# A nanobody against the helical face of a tetratricopeptide repeat protein

The surface covered by the nanobody ran across several helices of a tetratricopeptide repeat protein from Didymodactylos carnosus. Tyrosines and leucines lay beside acidic side chains, with a histidine- and proline-bearing loop at one end. All structures and binding outcomes here were computed, not measured.

Target sequence: MGELDKAEKYYKRLLSELTVGDSGIADCYIGLGLVHRDKGEYDLALMNYEKALKIELKALPPDHPLLASTYSNIGLLHEATRTWQSALEYHSKAAEIRRKSLPTTHPQLVTTENDIRRVKAQLK

Starting nanobody: QVQLQESGGGSVQAGGSLTLSCAASGYIIILFATGWFRQAPGKENEGVAAINLIDGSTTYADSVKGRFTISRDNAKDTVYLRMNSLKPEDTAIYYCASSTGFGFFGGPFQYWGQGTQVTVSS

Structure prediction before any mutation:
């Protein structure tokens, strides 16, 4: 059994043990999204990230750092599927949050700005 | 919410040692990897070291192999970076970050600390 299959089973087990309203539910969906992305199953990865995003948008303020991370993950999936305009939209959402809260040298902000530059180059 | 707090930064002369700590709190059962990244003035961000919290395997940047050691203390939910034989080029803000994915798949880390300054004088 591969490590990705073990991770998938683990997150599904945790998810089955959590109750409605538990803050860990979104984290489990993020974990499943990463597992499916690494398996190359991009539609499933996006489905899981969107479930996490729905929970996060209801539970967190709109400038919360976890939202920026989820937006960035979705942007990267759109790059992998070559849906460049959507990739730009999600990376821009991540950058909007990160520019307000992080120094310009912070690794997360630097990465997001590089992602935007890369995606804009594809749209030209 | 998972939160990460770095500590242990400071100033040291070249050849010295420091140990950084990354304490995790919140729903940490979902964390599968913790890594250290650094940002030096005028340089791109660099991954330094990482540990898989499930199997204990480690990865190091070539620039720090043999000098830095990443380890963990499960009882305190803490990951350490022991930095020996420090050089002026190791001067940077060091950030810990954690991921909900297995190992390092090159994917994004979801949880980040605020950073701790390490300064190595010649």
């Amino acid at each position: 059994m591969g490590e990705l299959d073990k991770a998938e089973k683990y997150y599904k087990r945790l998810l089955s043990e959590l109750t409605v309203g538990d803050s860990g539910i979104a984290d489990c969906y993020i974990g499943l999204g990463l597992v499916h992305r690494d398996k190359g199953e991009y539609d499933l990865a996006l489905m899981n990230y969107e479930k996490a995003l729905k929970i996060e948008l209801k539970a967190l303020p709109p400038d919360h750092p976890l939202l920026a991370s989820t937006y960035s993950n979705i942007g990267l999936l759109h790059e992998a599927t070559r849906t460049w305009q959507s990739a730009l939209e999600y990376h821009s959402k991540a950058a909007e949050i990160r520019r307000k809260s992080l120094p310009t040298t912070h690794p997360q902000l630097v990465t997001t700005e590089n992602d935007i530059r890369r995606v804009k180059a594809q749209l030209k | 919410q998972v939160q990460l707090q770095e500590s242990g930064g400071g100033s040291v002369q070249a050849g010295g040692s420091l140990t950084l700590s990354c304490a995790a709190s919140g729903y940490i059962i979902i964390l599968f990897a913790t890594g250290w990244f650094r940002q030096a003035p005028g340089k791109e961000n660099e991954g330094v070291a990482a540990i898989n919290l499930i199997d204990g395997s480690t990865t190091y940047a070539d620039s720090v192999k043999g000098r830095f050691t990443i380890s963990r203390d499960n009882a305190k939910d803490t990951v350490y970076l022991r930095m020996n034989s420090l050089k002026p080029e190791d001067t940077a803000i060091y950030y810990c970050a954690s991921s909900t994915g297995f190992g390092f798949f090159g994917g994004p880390f979801q949880y980040w600390g605020q950073g701790t300054q390490v300064t190595v004088s010649s």

Numbering runs sequentially along each chain rather than following an antibody scheme. At the start, CDR1 lay against the target's Tyr10, Tyr11 and Leu14, CDR3 crossed its Asp27, Ile30 and Leu34, and the framework rested on its loop around His106. Each variant was made from the best design so far and compared with it.

## 1. Glutamine 110 to arginine

Gln110, in CDR3, packed against the target's Ile30 and made a backbone hydrogen bond to Ser69. Arginine was predicted to stabilize the complex and was kept. It formed salt bridges with the target's Asp27 and Glu56, hydrogen-bonded to Thr70, and lay against Ile30 and Leu66. Its long, positively charged side chain seemed well matched to acids flanked by hydrophobic residues.

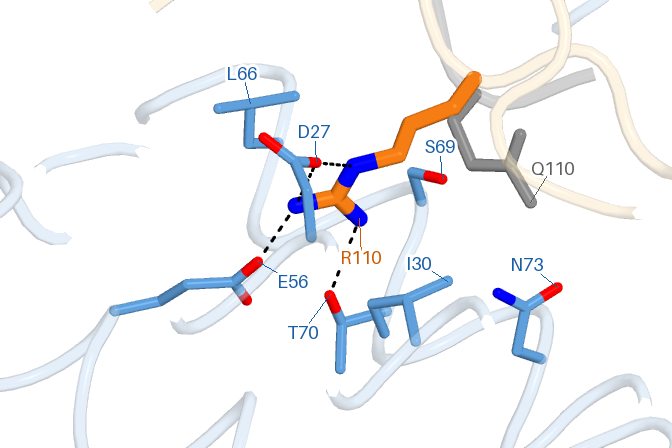
Glutamine 110 to arginine near the target's Asp27, Glu56 and Thr70, with the old side chain gray, the new one orange and target residues blue. Each close-up shows one of several predicted models, with close polar atoms joined by dashes; the text follows the consensus of the predictions, so the two can differ.

## 2. Tyrosine 27 to isoleucine and arginine 110 to lysine

Tyr27, in CDR1, rested on the target's Leu18 and Gly24, while Arg110 bridged Asp27 and Glu56. This variant ranked far lower and was discarded. It could not be placed reliably on the target, leaving no contacts to interpret and no way to divide the blame.

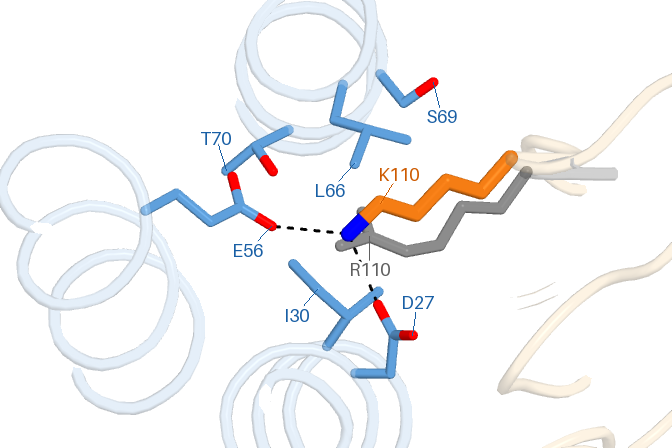
Arginine 110 to lysine, with the target's Asp27, Glu56 and Thr70.

## 3. Glycine 101 to methionine

Gly101, in CDR3, only grazed the target's Tyr11 and Leu34. Methionine left the ranking essentially unchanged, so glycine stayed. The new side chain reached the target's Leu34 and Val35, and the binder's Phe102 gained contacts, but its Ile30 lost a backbone hydrogen bond to Tyr11. These changes may have cancelled.

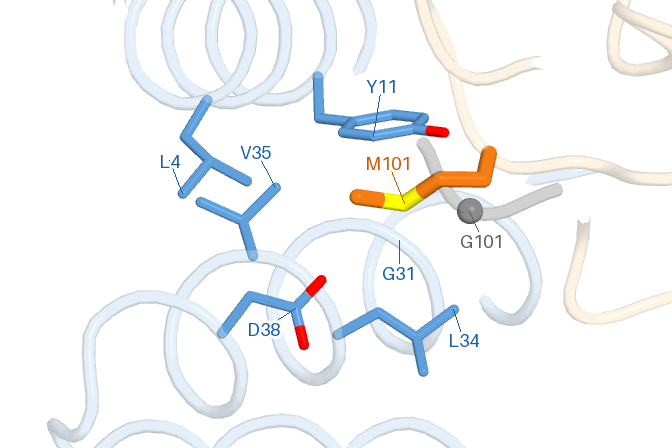
Glycine 101 to methionine, with the target's Leu34 and Val35.

## 4. Proline 108 to aspartate

Pro108, in CDR3, lay against the target's Leu34. The aspartate variant ranked higher and became the best design so far. Asp108 preserved that contact and added a hydrogen bond to the target's Asn73, which proline's side chain could not offer and which probably helped.

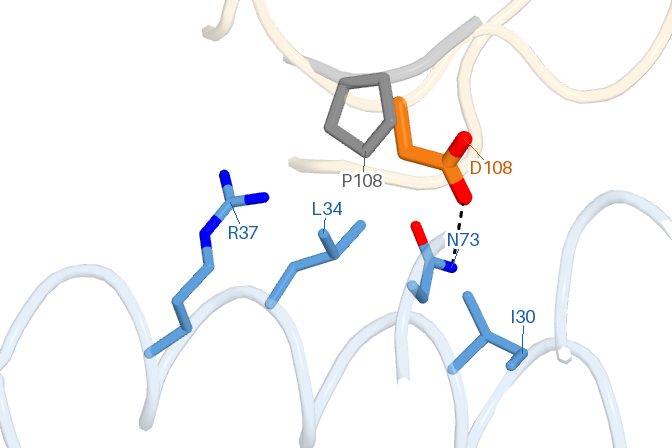
Proline 108 to aspartate, with the target's Leu34, Arg37 and Asn73.

## 5. Threonine 100 to leucine

Thr100, in CDR3, hydrogen-bonded through its backbone to the target's Tyr11. The mutation was predicted to stabilize the complex and was carried forward. Leucine retained the bond and packed against the target's Asp27 and Ile30, suggesting that a larger nonpolar side chain filled this space better.

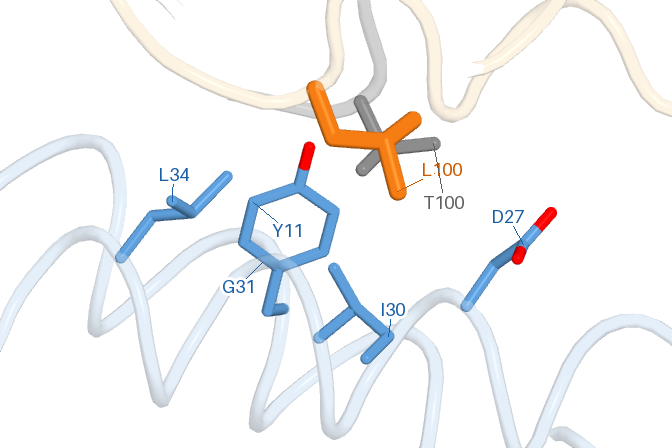
Threonine 100 to leucine, with the target's Tyr11, Asp27 and Ile30.

## 6. Leucine 100 to aspartate

Leu100 touched the target's Asp27 and Ile30 and held the backbone bond to Tyr11. Aspartate was predicted to destabilize the complex greatly, and leucine remained. The binder shifted, Asp100 contacted only the target's Leu34, and the binder's Phe32 came away from Tyr10 and Tyr11. A carboxylate was probably unwelcome between an acid and a hydrophobic side chain.

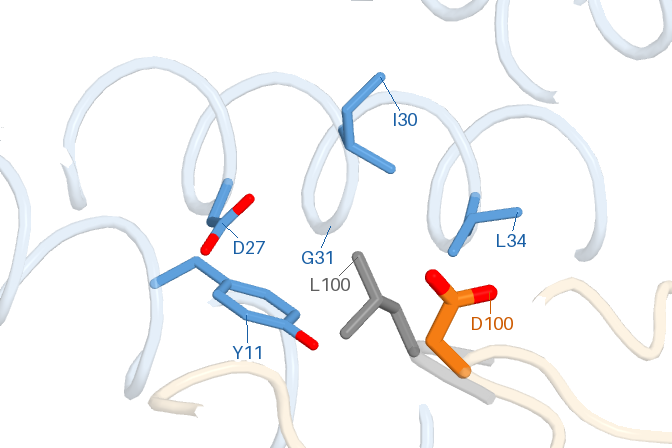
Leucine 100 to aspartate, with the target's Asp27, Ile30 and Leu34.

## 7. Phenylalanine 32 to asparagine and tyrosine 111 to glutamate

Phe32, in CDR1, covered the target's Ala7, Tyr10 and Tyr11; Tyr111, in CDR3, hydrogen-bonded to Asp27 and leaned on Leu66. The pair ranked lower and was dropped. In the shifted complex, Asn32 had no lasting contact and Glu111 merely brushed the target's Ser69 and Gln108. Lost aromatic packing or repulsion from Asp27 could have been responsible.

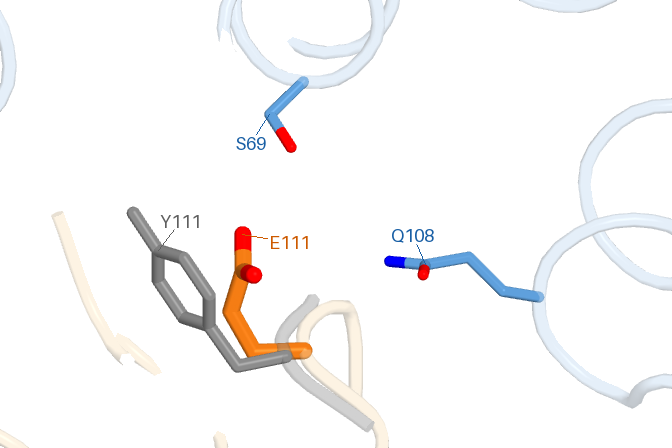
Tyrosine 111 to glutamate, with the old binder laid onto the new pose near the target's Ser69 and Gln108.

## 8. Isoleucine 29 to tryptophan and tyrosine 111 to methionine

Ile29, in CDR1, made a backbone hydrogen bond to the target's Tyr10 and touched Leu14, while Tyr111 engaged Asp27 and Leu66. Together the mutations ranked far lower, and neither was kept. Trp29 preserved isoleucine's contacts, whereas Met111 lost the hydrogen bond and Leu66. That cast suspicion on position 111, although tryptophan's bulk could not be excluded.

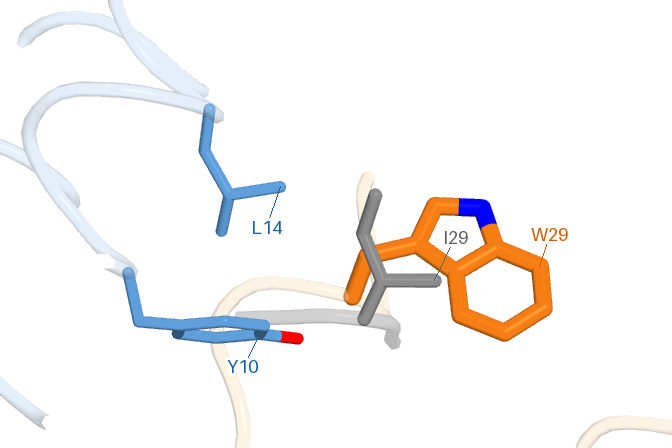
Isoleucine 29 to tryptophan, with the target's Tyr10 and Leu14.

## 9. Arginine 110 to methionine

Arg110 paired with the target's Asp27 and Glu56 and hydrogen-bonded to Thr70. A large destabilization was predicted for methionine, which was rejected. Met110 still reached the target's Ile30 and bonded to Ser69 through its backbone, but the salt bridges and the Thr70 bond were gone. Length without charge was apparently insufficient.

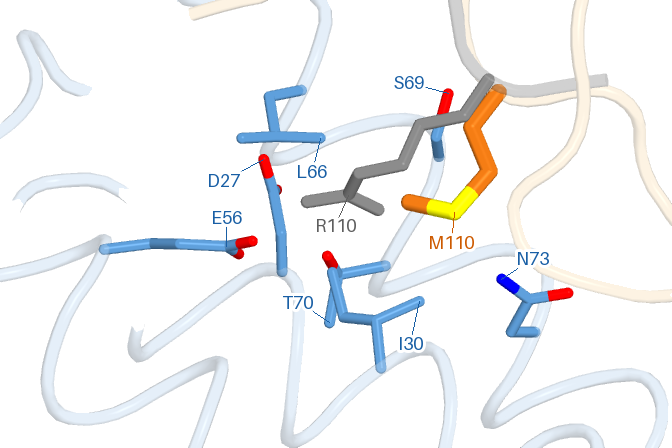
Arginine 110 to methionine, with the target's Asp27, Ile30, Glu56 and Ser69.

## 10. Arginine 110 to lysine

Arg110, with its links to the target's Asp27, Glu56 and Thr70, was now replaced by lysine alone. The variant ranked lower, so arginine stayed. Lys110 kept the salt bridges but lost the target's Thr70 and Ile30, suggesting that the broad guanidinium group supplied more than charge. The steeper fall in variant 2 hinted that the binder's Tyr27 also mattered, though the backgrounds differed.

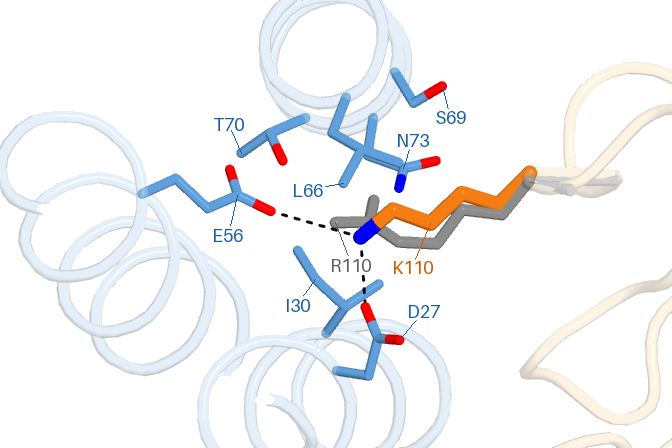
Arginine 110 to lysine, with the target's Asp27, Ile30, Glu56 and Thr70.

## 11. Isoleucine 29 to lysine and glycine 106 to glutamate

Ile29 contacted the target's Tyr10 and Leu14, while Gly106, in CDR3, had no consistent partner. The combination was predicted to stabilize the complex, and both mutations were retained. Lys29 made the same contacts as isoleucine, and Glu106 found no steady partner in this model. The contacts did not explain the gain.

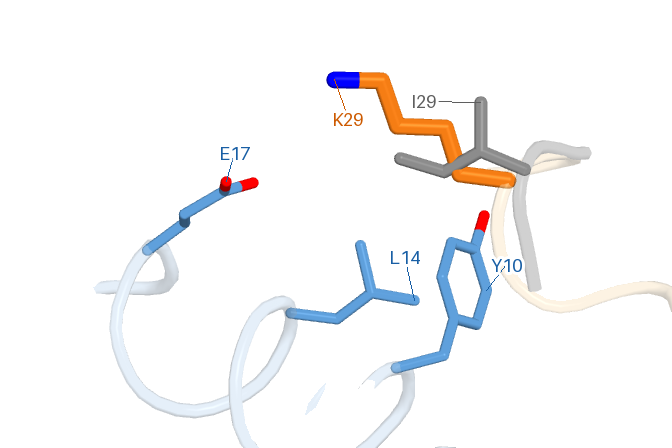
Isoleucine 29 to lysine, with the target's Tyr10, Leu14 and Glu17.

## 12. Glycine 107 to arginine

Gly107, in CDR3, made no persistent contact with the target. Arginine ranked about level with it and was not adopted. Arg107 reached the target's Leu76 and Thr111 and formed a salt bridge with Asp115, but also approached Arg118, whose repulsion may have offset the benefit.

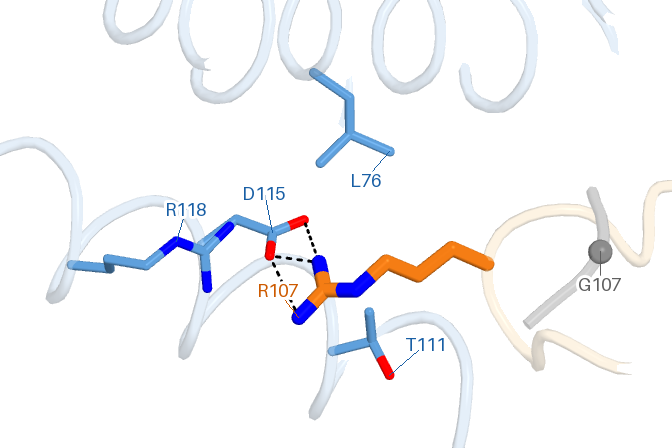
Glycine 107 to arginine, with the old binder laid onto the new pose near the target's Leu76, Thr111, Asp115 and Arg118.

## 13. Isoleucine 30 to threonine and phenylalanine 32 to leucine

The binder's Ile30 packed against the target's Tyr11, Asp27 and Cys28 and made a backbone bond to Tyr11; Phe32 covered Ala7, Tyr10 and Tyr11. This variant ranked higher and became the best design so far. Thr30 kept the backbone bond and added a hydrogen bond to the target's Asp27, while Leu32 still covered both tyrosines. The new bond plausibly helped, but neither mutation was tested alone.

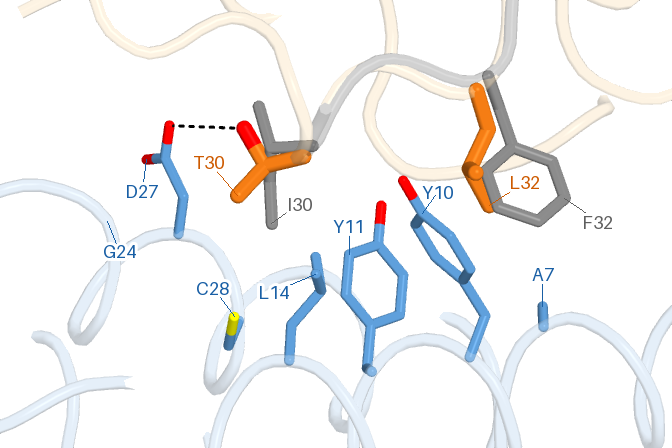
Isoleucine 30 to threonine and phenylalanine 32 to leucine, with the target's Tyr10, Tyr11 and Asp27.

## 14. Phenylalanine 102 to lysine and phenylalanine 105 to tyrosine

In CDR3, Phe102 touched the target's Glu3 and Phe105 its Leu76. Predicted stability hardly moved, and both phenylalanines stayed. Lys102 only skimmed the target's Glu3 and Ala7, forming no salt bridge, while Tyr105 kept the Leu76 contact. Neither appeared to offer much that was new.

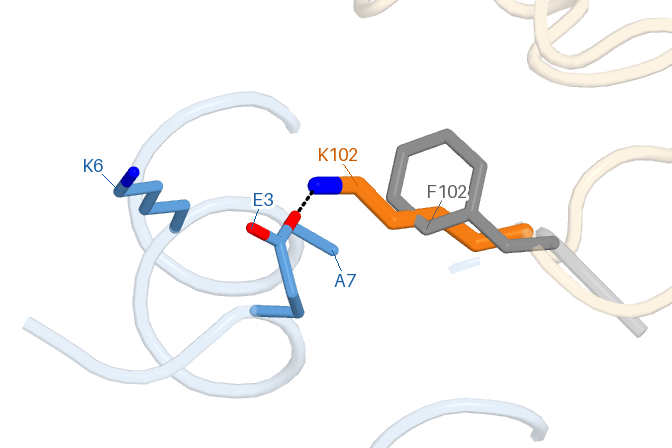
Phenylalanine 102 to lysine, with the target's Glu3, Lys6 and Ala7.

## 15. Glycine 101 to arginine

Gly101 made only glancing contact with the target's Leu34. The arginine variant ranked about the same and was set aside. Arg101 packed against Leu34 and paired with the target's Asp38, but sat near its Arg37, and the binder's Glu106 lost a hydrogen bond to Thr111. As with methionine, added contacts brought no net gain, perhaps because of the accompanying costs.

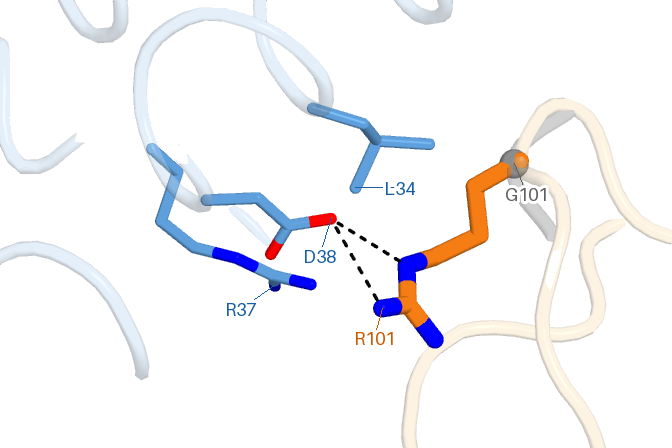
Glycine 101 to arginine, with the target's Leu34, Arg37 and Asp38.

## What this target wants from a binder

The best design overall was variant 13, which ranked far higher than the starting nanobody and had a confidently modelled interface. It carried Lys29, Thr30, Leu32, Leu100, Glu106, Asp108 and Arg110.

Final nanobody: QVQLQESGGGSVQAGGSLTLSCAASGYIKTLLATGWFRQAPGKENEGVAAINLIDGSTTYADSVKGRFTISRDNAKDTVYLRMNSLKPEDTAIYYCASSLGFGFFEGDFRYWGQGTQVTVSS

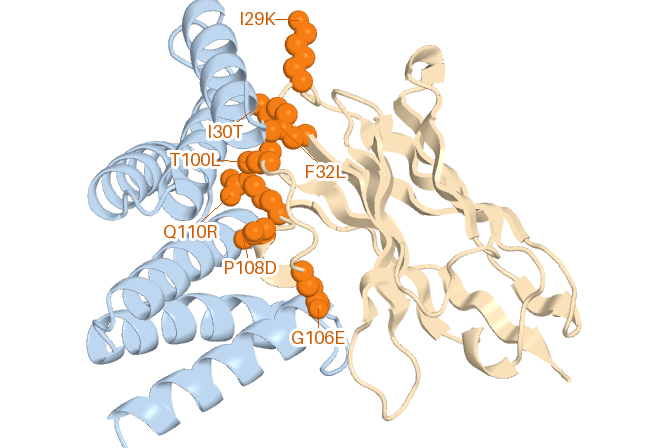
The final complex, with the target pale blue, the binder pale orange and side chains that differ from the start as orange spheres.

The predictions favored a binder organized around the target's Asp27, which in the final model was engaged by the binder's Thr30, Leu100, Arg110 and Tyr111. The clearest preferences were arginine at 110, reaching Glu56 and Thr70 as well, and leucine at 100, against the target's Ile30. Aspartate suited position 108, where it ultimately formed a salt bridge with the target's Arg37.

Evidence from paired mutations was less direct, but favored tyrosines at binder positions 27 and 111, threonine at 30, and a hydrophobic side chain at 32 over the target's Tyr10 and Tyr11. Lys29 and Glu106 earned their places only together. Backbone bonds from positions 29, 30 and 100 held those target tyrosines, while the framework's Tyr95 and Trp112 covered the target's His106 and Pro107.

The predictions argued against an acid at binder position 100, against lysine or methionine at 110, and, more tentatively, against replacing Tyr111. Larger side chains at 101 and 107 added contacts without improving predicted binding.